The target is a type II toxin-antitoxin system VapC family toxin from Chromatiaceae.

Target sequence: MFVLDTDVLSLYLRGDRRLLLRLRAMPTAQPTTTIVTVQEMLQGRLAQVRRARTGHDRVSAYAWLQRTVEVLSGLLILPFDDAAEAEFSALSAGHLRLGSQDGKIAAIALSRRAILVSRNLQHFQSIPALRVQDWTVDEPLA

Starting minibinder sequence: QSYDLEEIAGFVLALLNLVAILLDKPYKDLKDIYEKEIKEYKEIFGLTEEEAEEILKEVDEFIEEN

The two are predicted to dock like this:
């Protein structure tokens, strides 16, 4: 199971051709992310709504929010459940000082024995049990 | 001004890709779907005819290449 982190999902939604084609070629039937990534995507859109200063900017900000919700509903969204919380607590007790959102994403991926798809392998290398791949590089993983 | 045509076109391509994955269909078989989506984007974002045509051209080019 492959799970997209926030930066990868954002790049996908911007139409990155490499990601589009790689996801199309994958054996999985549905792109997968976490509820924490959904939270981060929505926080970005809500910040745009709050910053809008003209009627046109408000129309555009709500349009982006609406389309984001519609696309996210087509993804498999992994929950932050009791298993994820147990992994998150273990990461915190182990003195791993990832940002709290990155820690929660890693915890969800660990709880599902998933491969995290991220553009920043170094960000997660302090978590030896976590498998991480960068799909924006030229070498496919087969 | 809080949008970019390239960003909208990229989002349409991401939607097309997602639908192609979920339905297990080639992109070319989804032409009626993405044309409908671009029409809805035109209404939602208040795009001009020229802006909507530019997005459609980018999507058509992606489909022809893939």
């Amino acid at each position: 199971m492959f799970v997209l982190d926030t930066d990868v999902l954002s790049l996908y939604l911007r139409g990155d051709r490499r990601l589009l084609l790689r996801l199309r070629a994958m054996p999985t039937a549905q792109p997968t992310t976490t509820i924490v990534t959904v939270q981060e995507m929505l926080q970005g859109r809500l910040a745009q709504v709050r910053r809008a200063r003209t009627g046109h900017d408000r129309v555009s900000a709500y349009a982006w929010l609406q389309r984001t919700v519609e696309v996210l509903s087509g993804l498999l969204i992994l929950p932050f459940d009791d298993a994820a919380e147990a992994e998150f607590s273990a990461l915190s007790a182990g003195h791993l000082r990832l940002g709290s959102q990155d820690g929660k994403i890693a915890a969800i991926a660990l709880s599902r024995r998933a491969i995290l798809v991220s553009r920043n392998l170094q960000h997660f290398q302090s978590i030896p049990a976590l498998r991480v791949q960068d799909w924006t590089v030229d070498e496919p993983l087969a | 001004q809080s949008y970019d045509l390239e960003e909208i076109a990229g989002f349409v391509l991401a939607l097309l890709n997602l639908v192609a994955i979920l339905l297990d269909k080639p992109y070319k078989d989804l032409k009626d779907i993405y044309e409908k989506e671009i029409k809805e984007y035109k209404e939602i974002f208040g795009l001009t005819e020229e802006e909507a045509e530019e997005i459609l051209k980018e999507v058509d080019e992606f489909i022809e290449e893939n």

All structures and binding outcomes are computational predictions, not measurements.

## Mutant 1: N17->D + A20->M

The N17->D + A20->M mutant is predicted to bind far less strongly than the incumbent, here the starting design. Binder N17, in helix 1, hydrogen-bonds to target Y12 and the backbone of target L20 and packs against both, whereas binder A20 only grazes target R24. The mutant cannot be placed reliably on the target. Aspartate lacks asparagine's side-chain hydrogen-bond donor and may bury a charge, although the larger methionine could also contribute.

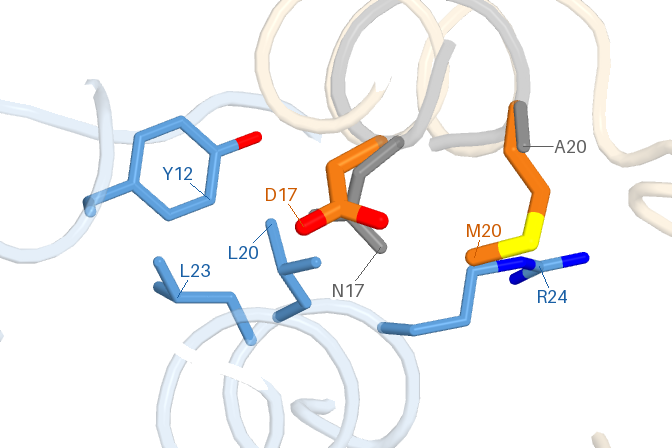
N17->D + A20->M overlaid on the earlier design's pose, with old side chains in gray, new ones in orange and target Y12, L20, L23 and R24 in blue. Here and below, any dashes link polar atoms that lie close in one sampled model; the description keeps to bonds found in a majority of the models.

## Mutant 2: N17->I + F45->D

Following N17->I + F45->D, predicted binding is much weaker, and no dependable binding geometry emerges. Isoleucine cannot make the side-chain hydrogen bonds of binder N17. In helix 2, binder F45 rests against target A63 and W64, a nonpolar surface that probably suits aspartate poorly. Either mutation could account for the loss.

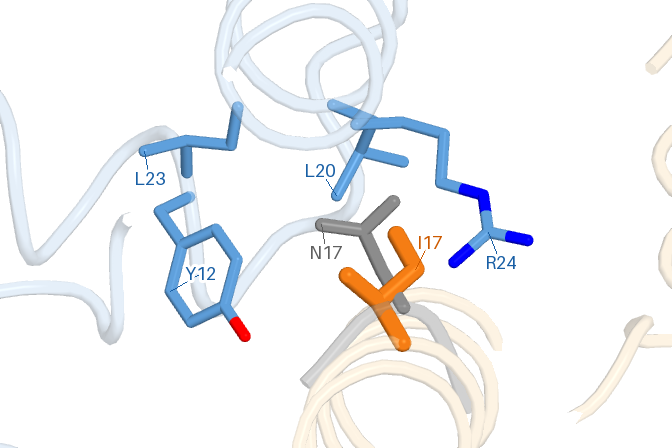
N17->I with target Y12, L20, L23 and R24.

## Mutant 3: A14->D + N17->G

Relative to the incumbent, A14->D + N17->G strongly disfavors complex formation in the model. Binder A14 lies against target Y12 and L13, and its backbone hydrogen-bonds to Y12. The mutant's placement is uncertain. Aspartate plausibly crowds this close approach, while glycine removes the binder N17 side chain and may loosen helix 1.

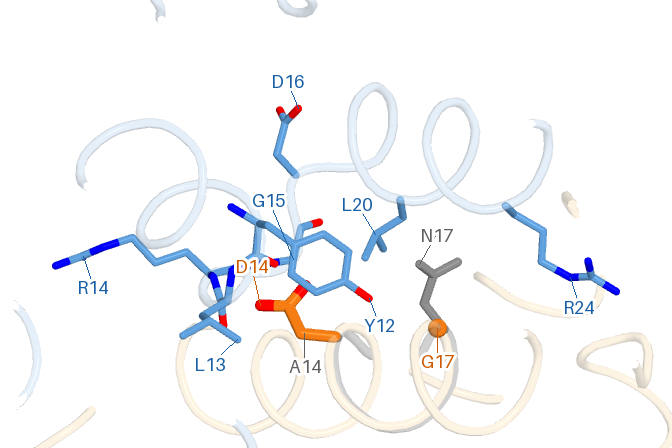
A14->D + N17->G overlaid on the earlier design's pose, with target Y12, L13, L20 and R24.

## Mutant 4: E7->M + L22->T

The E7->M + L22->T mutant is expected to bind less strongly than the incumbent. Methionine at binder position 7 lies against target W64, as glutamate does. At the far end of helix 1, the shorter threonine gives up the contact of binder L22 with target Q30. Binder F11 newly touches target T68, apparently without compensating. The lost contact may matter, but so may the lost charge at position 7.

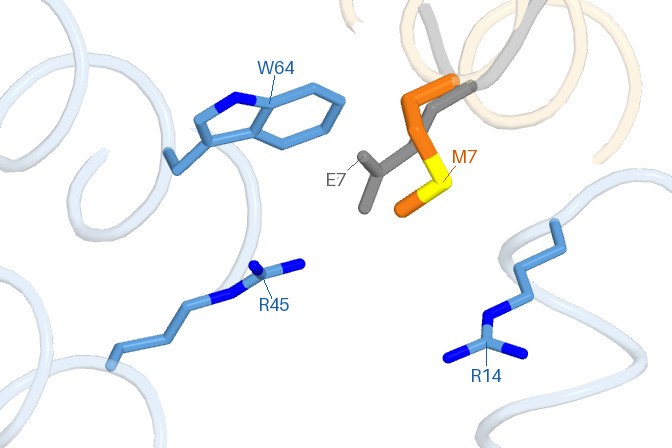
E7->M with target R14, R45 and W64.

## Mutant 5: L18->F

Following L18->F, the binder is predicted to bind more weakly. Binder L18, in helix 1, packs against target P31, G74 and L75 and makes a backbone hydrogen bond to target Y12. Phenylalanine keeps only P31 and G74. Since both side chains are hydrophobic, shape is the likely cause: a broad, rigid ring seems to fit this site less well than a branched aliphatic group.

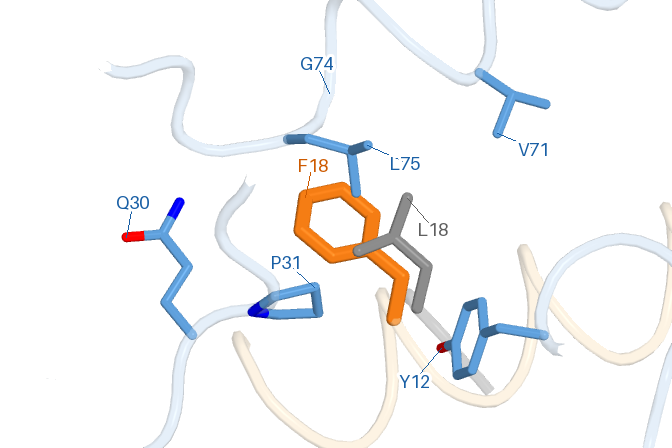
L18->F with target Y12, P31, G74 and L75.

## Mutant 6: E7->L + I44->M

Relative to the incumbent, E7->L + I44->M leaves predicted complex formation essentially unaffected. Binder L7 retains target W64 and adds target R14, while binder M44, in helix 2, retains target A63 and also lies along target R67. The added contacts bring no net benefit, so the incumbent is kept. Unless the two effects cancel, position 7 does not require a negative charge.

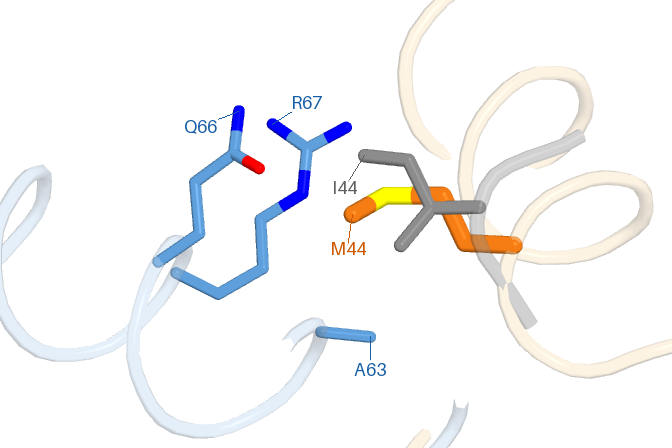
I44->M with target A63, Q66 and R67.

## Mutant 7: L15->W + D60->E

The L15->W + D60->E mutant is predicted to bind more strongly and becomes the incumbent. Binder L15, in helix 1, scarcely reaches target V71, whereas the larger tryptophan packs against it. Binder position 60, in helix 3, has no persistent target contact with either acid, and binder F62 loses its contact with target L21. Better coverage of the nonpolar V71 is the likelier explanation, although neither mutation is tested alone.

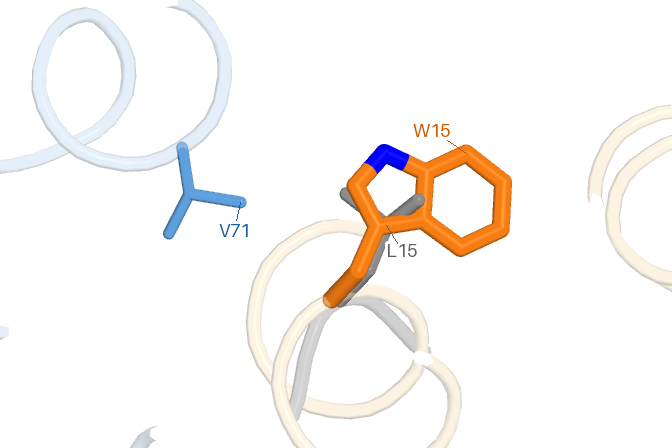
L15->W with target V71.

## Mutant 8: Q1->N + I44->T

Following Q1->N + I44->T, predicted binding is about as strong as before, and neither mutation is retained. The binder's first residue makes no lasting target contact in either form. In the incumbent, binder I44 touches target A63 and R67, while threonine touches only A63. This position appears to tolerate a smaller, more polar side chain.

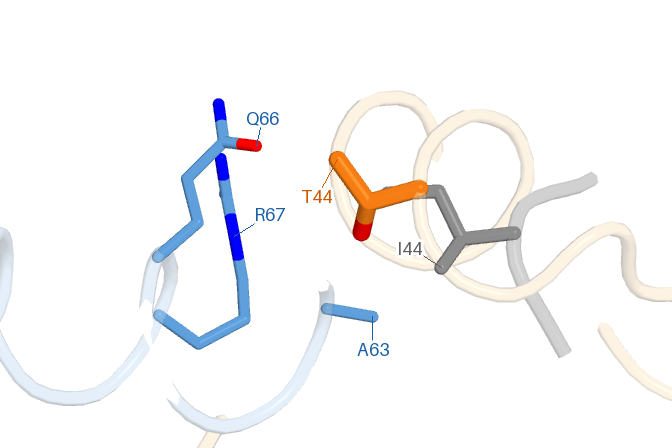
I44->T with target A63, Q66 and R67.

## Mutant 9: L18->P

Relative to the incumbent, L18->P is computed to disfavor complex formation sharply, leaving no credible bound arrangement. The leucine that contacts target P31, G74 and L75 is removed. Proline also lacks the backbone NH needed within a helix, so it probably distorts helix 1 directly beside binder N17.

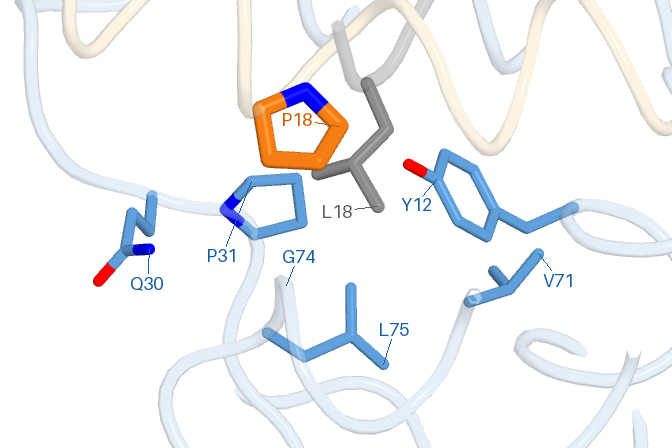
L18->P with target Y12, P31, G74 and L75.

## Mutant 10: L18->Y + E65->Y

The L18->Y + E65->Y mutant is predicted to bind far less strongly than the incumbent. Of the leucine's partners, binder Y18 keeps only target G74. In helix 3, binder Y65 loses the glutamate's salt bridge to target R17 and forms no stable replacement.

Elsewhere, the hydrogen bonds from binder G10 and N17 to the backbones of target G15 and L20, respectively, disappear, and binder I21 trades target L23 for Q30. This suggests that a ring at position 18 displaces helix 1, though the second mutation may share responsibility.

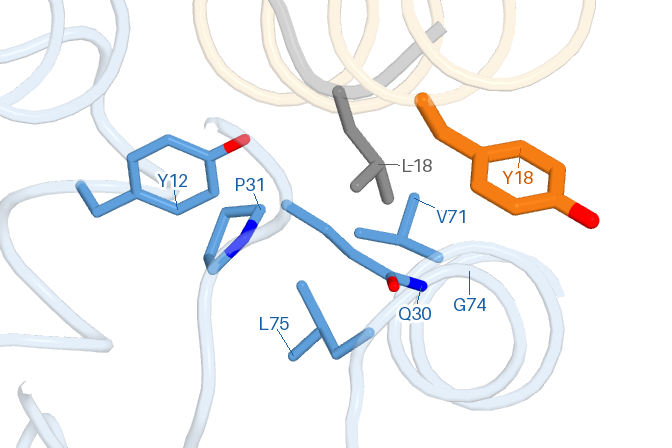
L18->Y with target Y12, P31, G74 and L75.

## Mutant 11: P26->Q + E65->D

Following P26->Q + E65->D, expected binding is roughly unchanged, and the incumbent stands. Binder loop position 26 only brushes target R24 with either residue. The shorter D65 no longer pairs with target R17, while binder E40 gains packing against target R67. The salt bridge to R17 thus seems dispensable, which points to position 18 as the main problem in mutant 10.

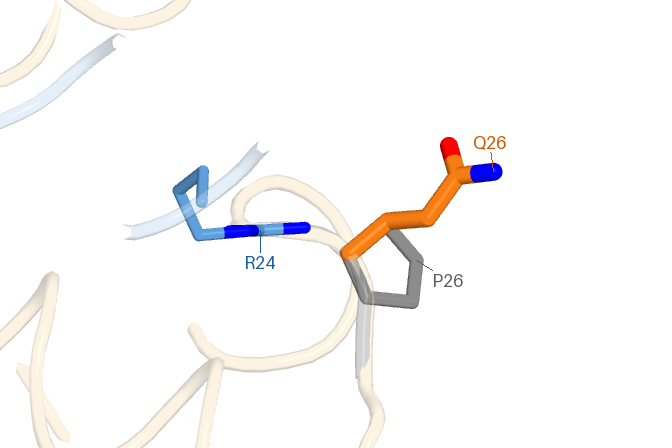
P26->Q with target R24.

## Mutant 12: N17->W + A20->Q

Relative to the incumbent, N17->W + A20->Q greatly disfavors the modelled complex, and the binder's position becomes uncertain. Tryptophan is probably too large for the space binder N17 occupies between target Y12 and L20, and is unlikely to reproduce its hydrogen bonds. A contribution from glutamine at binder position 20, near target R24, cannot be excluded.

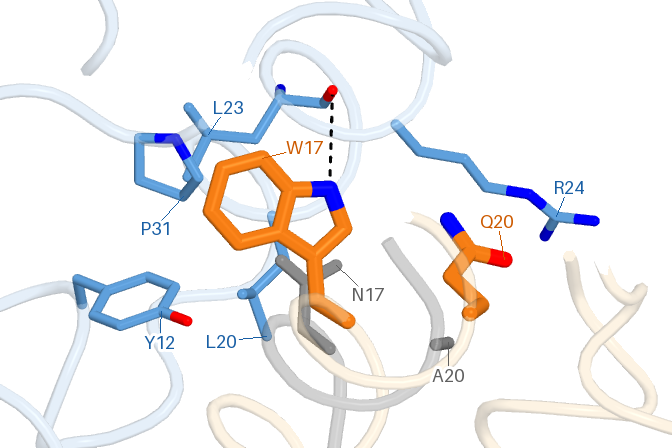
N17->W + A20->Q with target Y12, L20, L23 and R24.

## Mutant 13: N17->G + L18->P

The N17->G + L18->P mutant is predicted to bind far less strongly than the incumbent and has no well-defined docking geometry. Two adjacent binder residues that span the target surface from Y12 and L20 to P31, G74 and L75 give way to poor helix formers. Because L18->P alone causes a large loss, this result says little about the glycine.

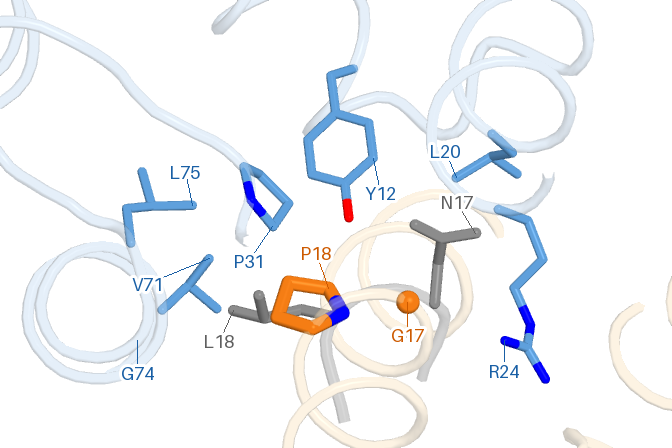
N17->G + L18->P overlaid on the earlier design's pose, with target Y12, L20, P31, G74 and L75.

## Mutant 14: L18->I + I44->T

Following L18->I + I44->T, predicted binding is stronger, and both mutations are carried forward. Binder I18 keeps target G74 and L75 and packs against target Y12, giving up target P31 and the backbone hydrogen bond to Y12. Binder T44 again touches only target A63. Binder G10 loses its hydrogen bond to target G15, and binder F11 loses target R67 and V71.

With so much lost, the contacts alone do not explain the gain. Since I44->T accompanies a neutral result in mutant 8, a better fit of isoleucine is a reasonable but unproven inference.

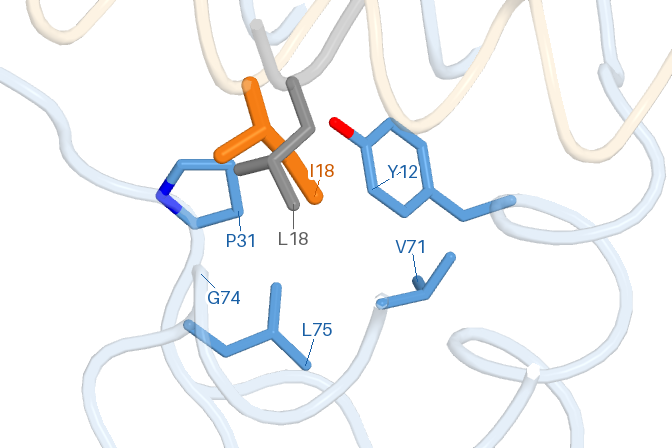
L18->I with target Y12, P31, G74 and L75.

## Mutant 15: F11->L

Relative to the incumbent, F11->L favors predicted complex formation and is adopted. Binder L11, in helix 1, preserves the backbone hydrogen bond to target L13 and the packing against target L13 and W64, and it regains target R67 and V71. Binder W15 now also reaches target E70, and binder T44 hydrogen-bonds to R67, while binder F45 loses a contact with target S60. The smaller, more flexible leucine may let the binder settle more closely against the target helix carrying W64, R67 and V71.

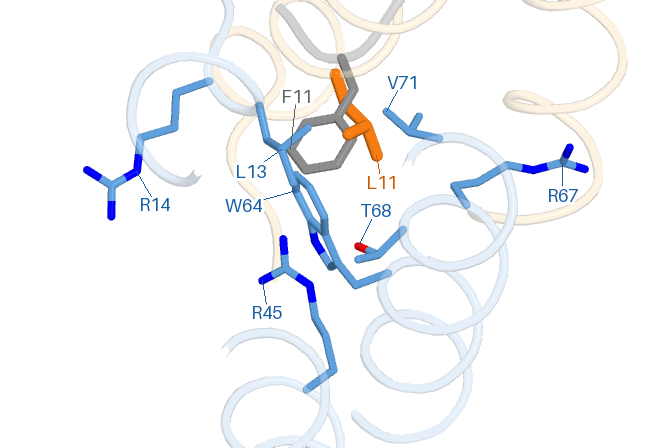
F11->L with target L13, W64, R67 and V71.

## Mutant 16: I21->G + F62->Y

The I21->G + F62->Y mutant is expected to bind far less strongly than the incumbent, with no trustworthy placement on the target. Binder I21, late in helix 1, packs against target L23, R24 and P31, a surface glycine cannot cover. Binder F62, in helix 3, lies against target R17 and L20, where tyrosine would add a hydroxyl. Removing the isoleucine side chain is the more drastic change, but the effects are not separated.

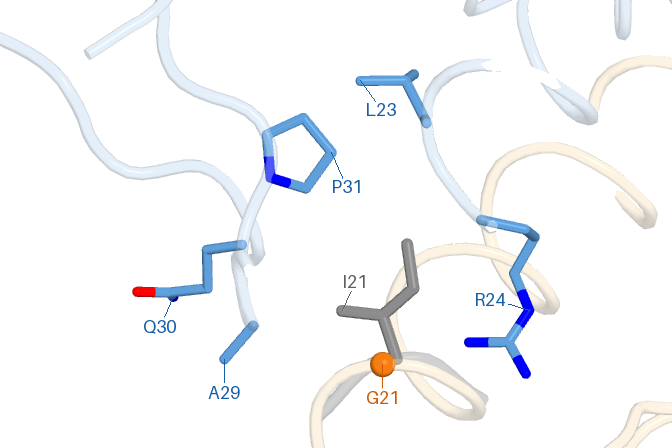
I21->G with target L23, R24 and P31.

## Mutant 17: E7->M + E40->H

Following E7->M + E40->H, predicted binding is weaker, and the incumbent is kept. Binder M7 still contacts target W64. Binder E40, in helix 2, forms a salt bridge with target R67 but sits near the like-charged target E70. Histidine hydrogen-bonds to both and packs against R67, at the expense of the salt bridge.

Binder E37 is no longer close to E70, but the W15 contact with E70 and the T44 hydrogen bond to R67 are lost. Pairing with R67 may matter more than relieving repulsion, although E7->M also appears in the weaker mutant 4 and could itself be responsible.

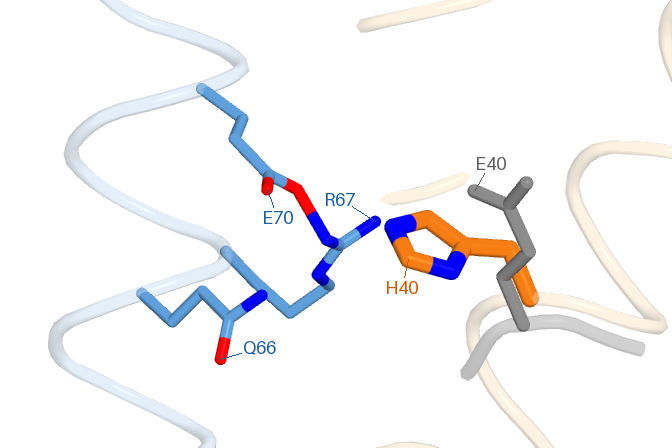
E40->H with target Q66, R67 and E70.

## Final design and target preferences

The best design is mutant 15, which carries F11->L + L15->W + L18->I + I44->T + D60->E. It is predicted to bind far more strongly than the starting design, with a confidently modelled interface.

Final sequence: QSYDLEEIAGLVLAWLNIVAILLDKPYKDLKDIYEKEIKEYKETFGLTEEEAEEILKEVEEFIEEN

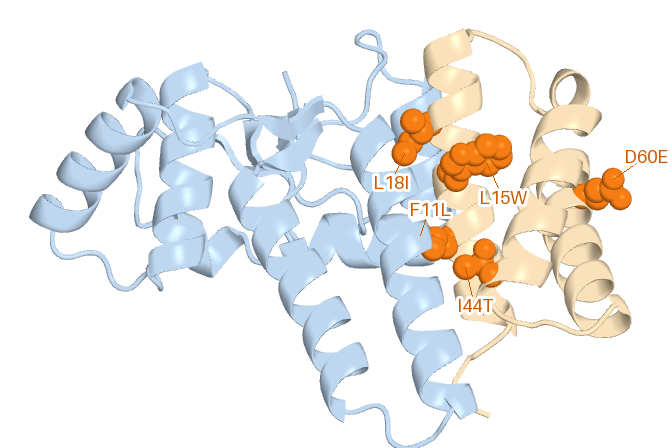
The final complex, with the target in pale blue, the binder in pale orange and side chains that differ from the start as orange spheres.

The predictions favor an intact helix 1 with closely fitting, mostly nonpolar side chains. Binder position 11 prefers leucine to phenylalanine against target L13, W64, R67 and V71. Position 18 does best with an aliphatic residue against target G74 and L75, isoleucine in the best design, and poorly with aromatic rings or proline. Bulk appears useful at position 15, where tryptophan covers target V71 and E70.

The modelled interface also favors keeping binder N17 for its hydrogen bonds to target Y12 and L20: every replacement accompanies a large loss, though always alongside a second mutation. Similarly paired evidence supports a small A14 against target Y12 and L13, I21 against target L23, R24 and P31, and F45 against target A63 and W64. Binder E37 and E40 supply acidic partners for target R67, while positions 1, 26, 44 and 65 appear more tolerant. On these predictions, the main things to avoid are glycine or proline at the contact positions of helix 1, new charges on the nonpolar contact surface and oversized side chains at positions 17 and 18.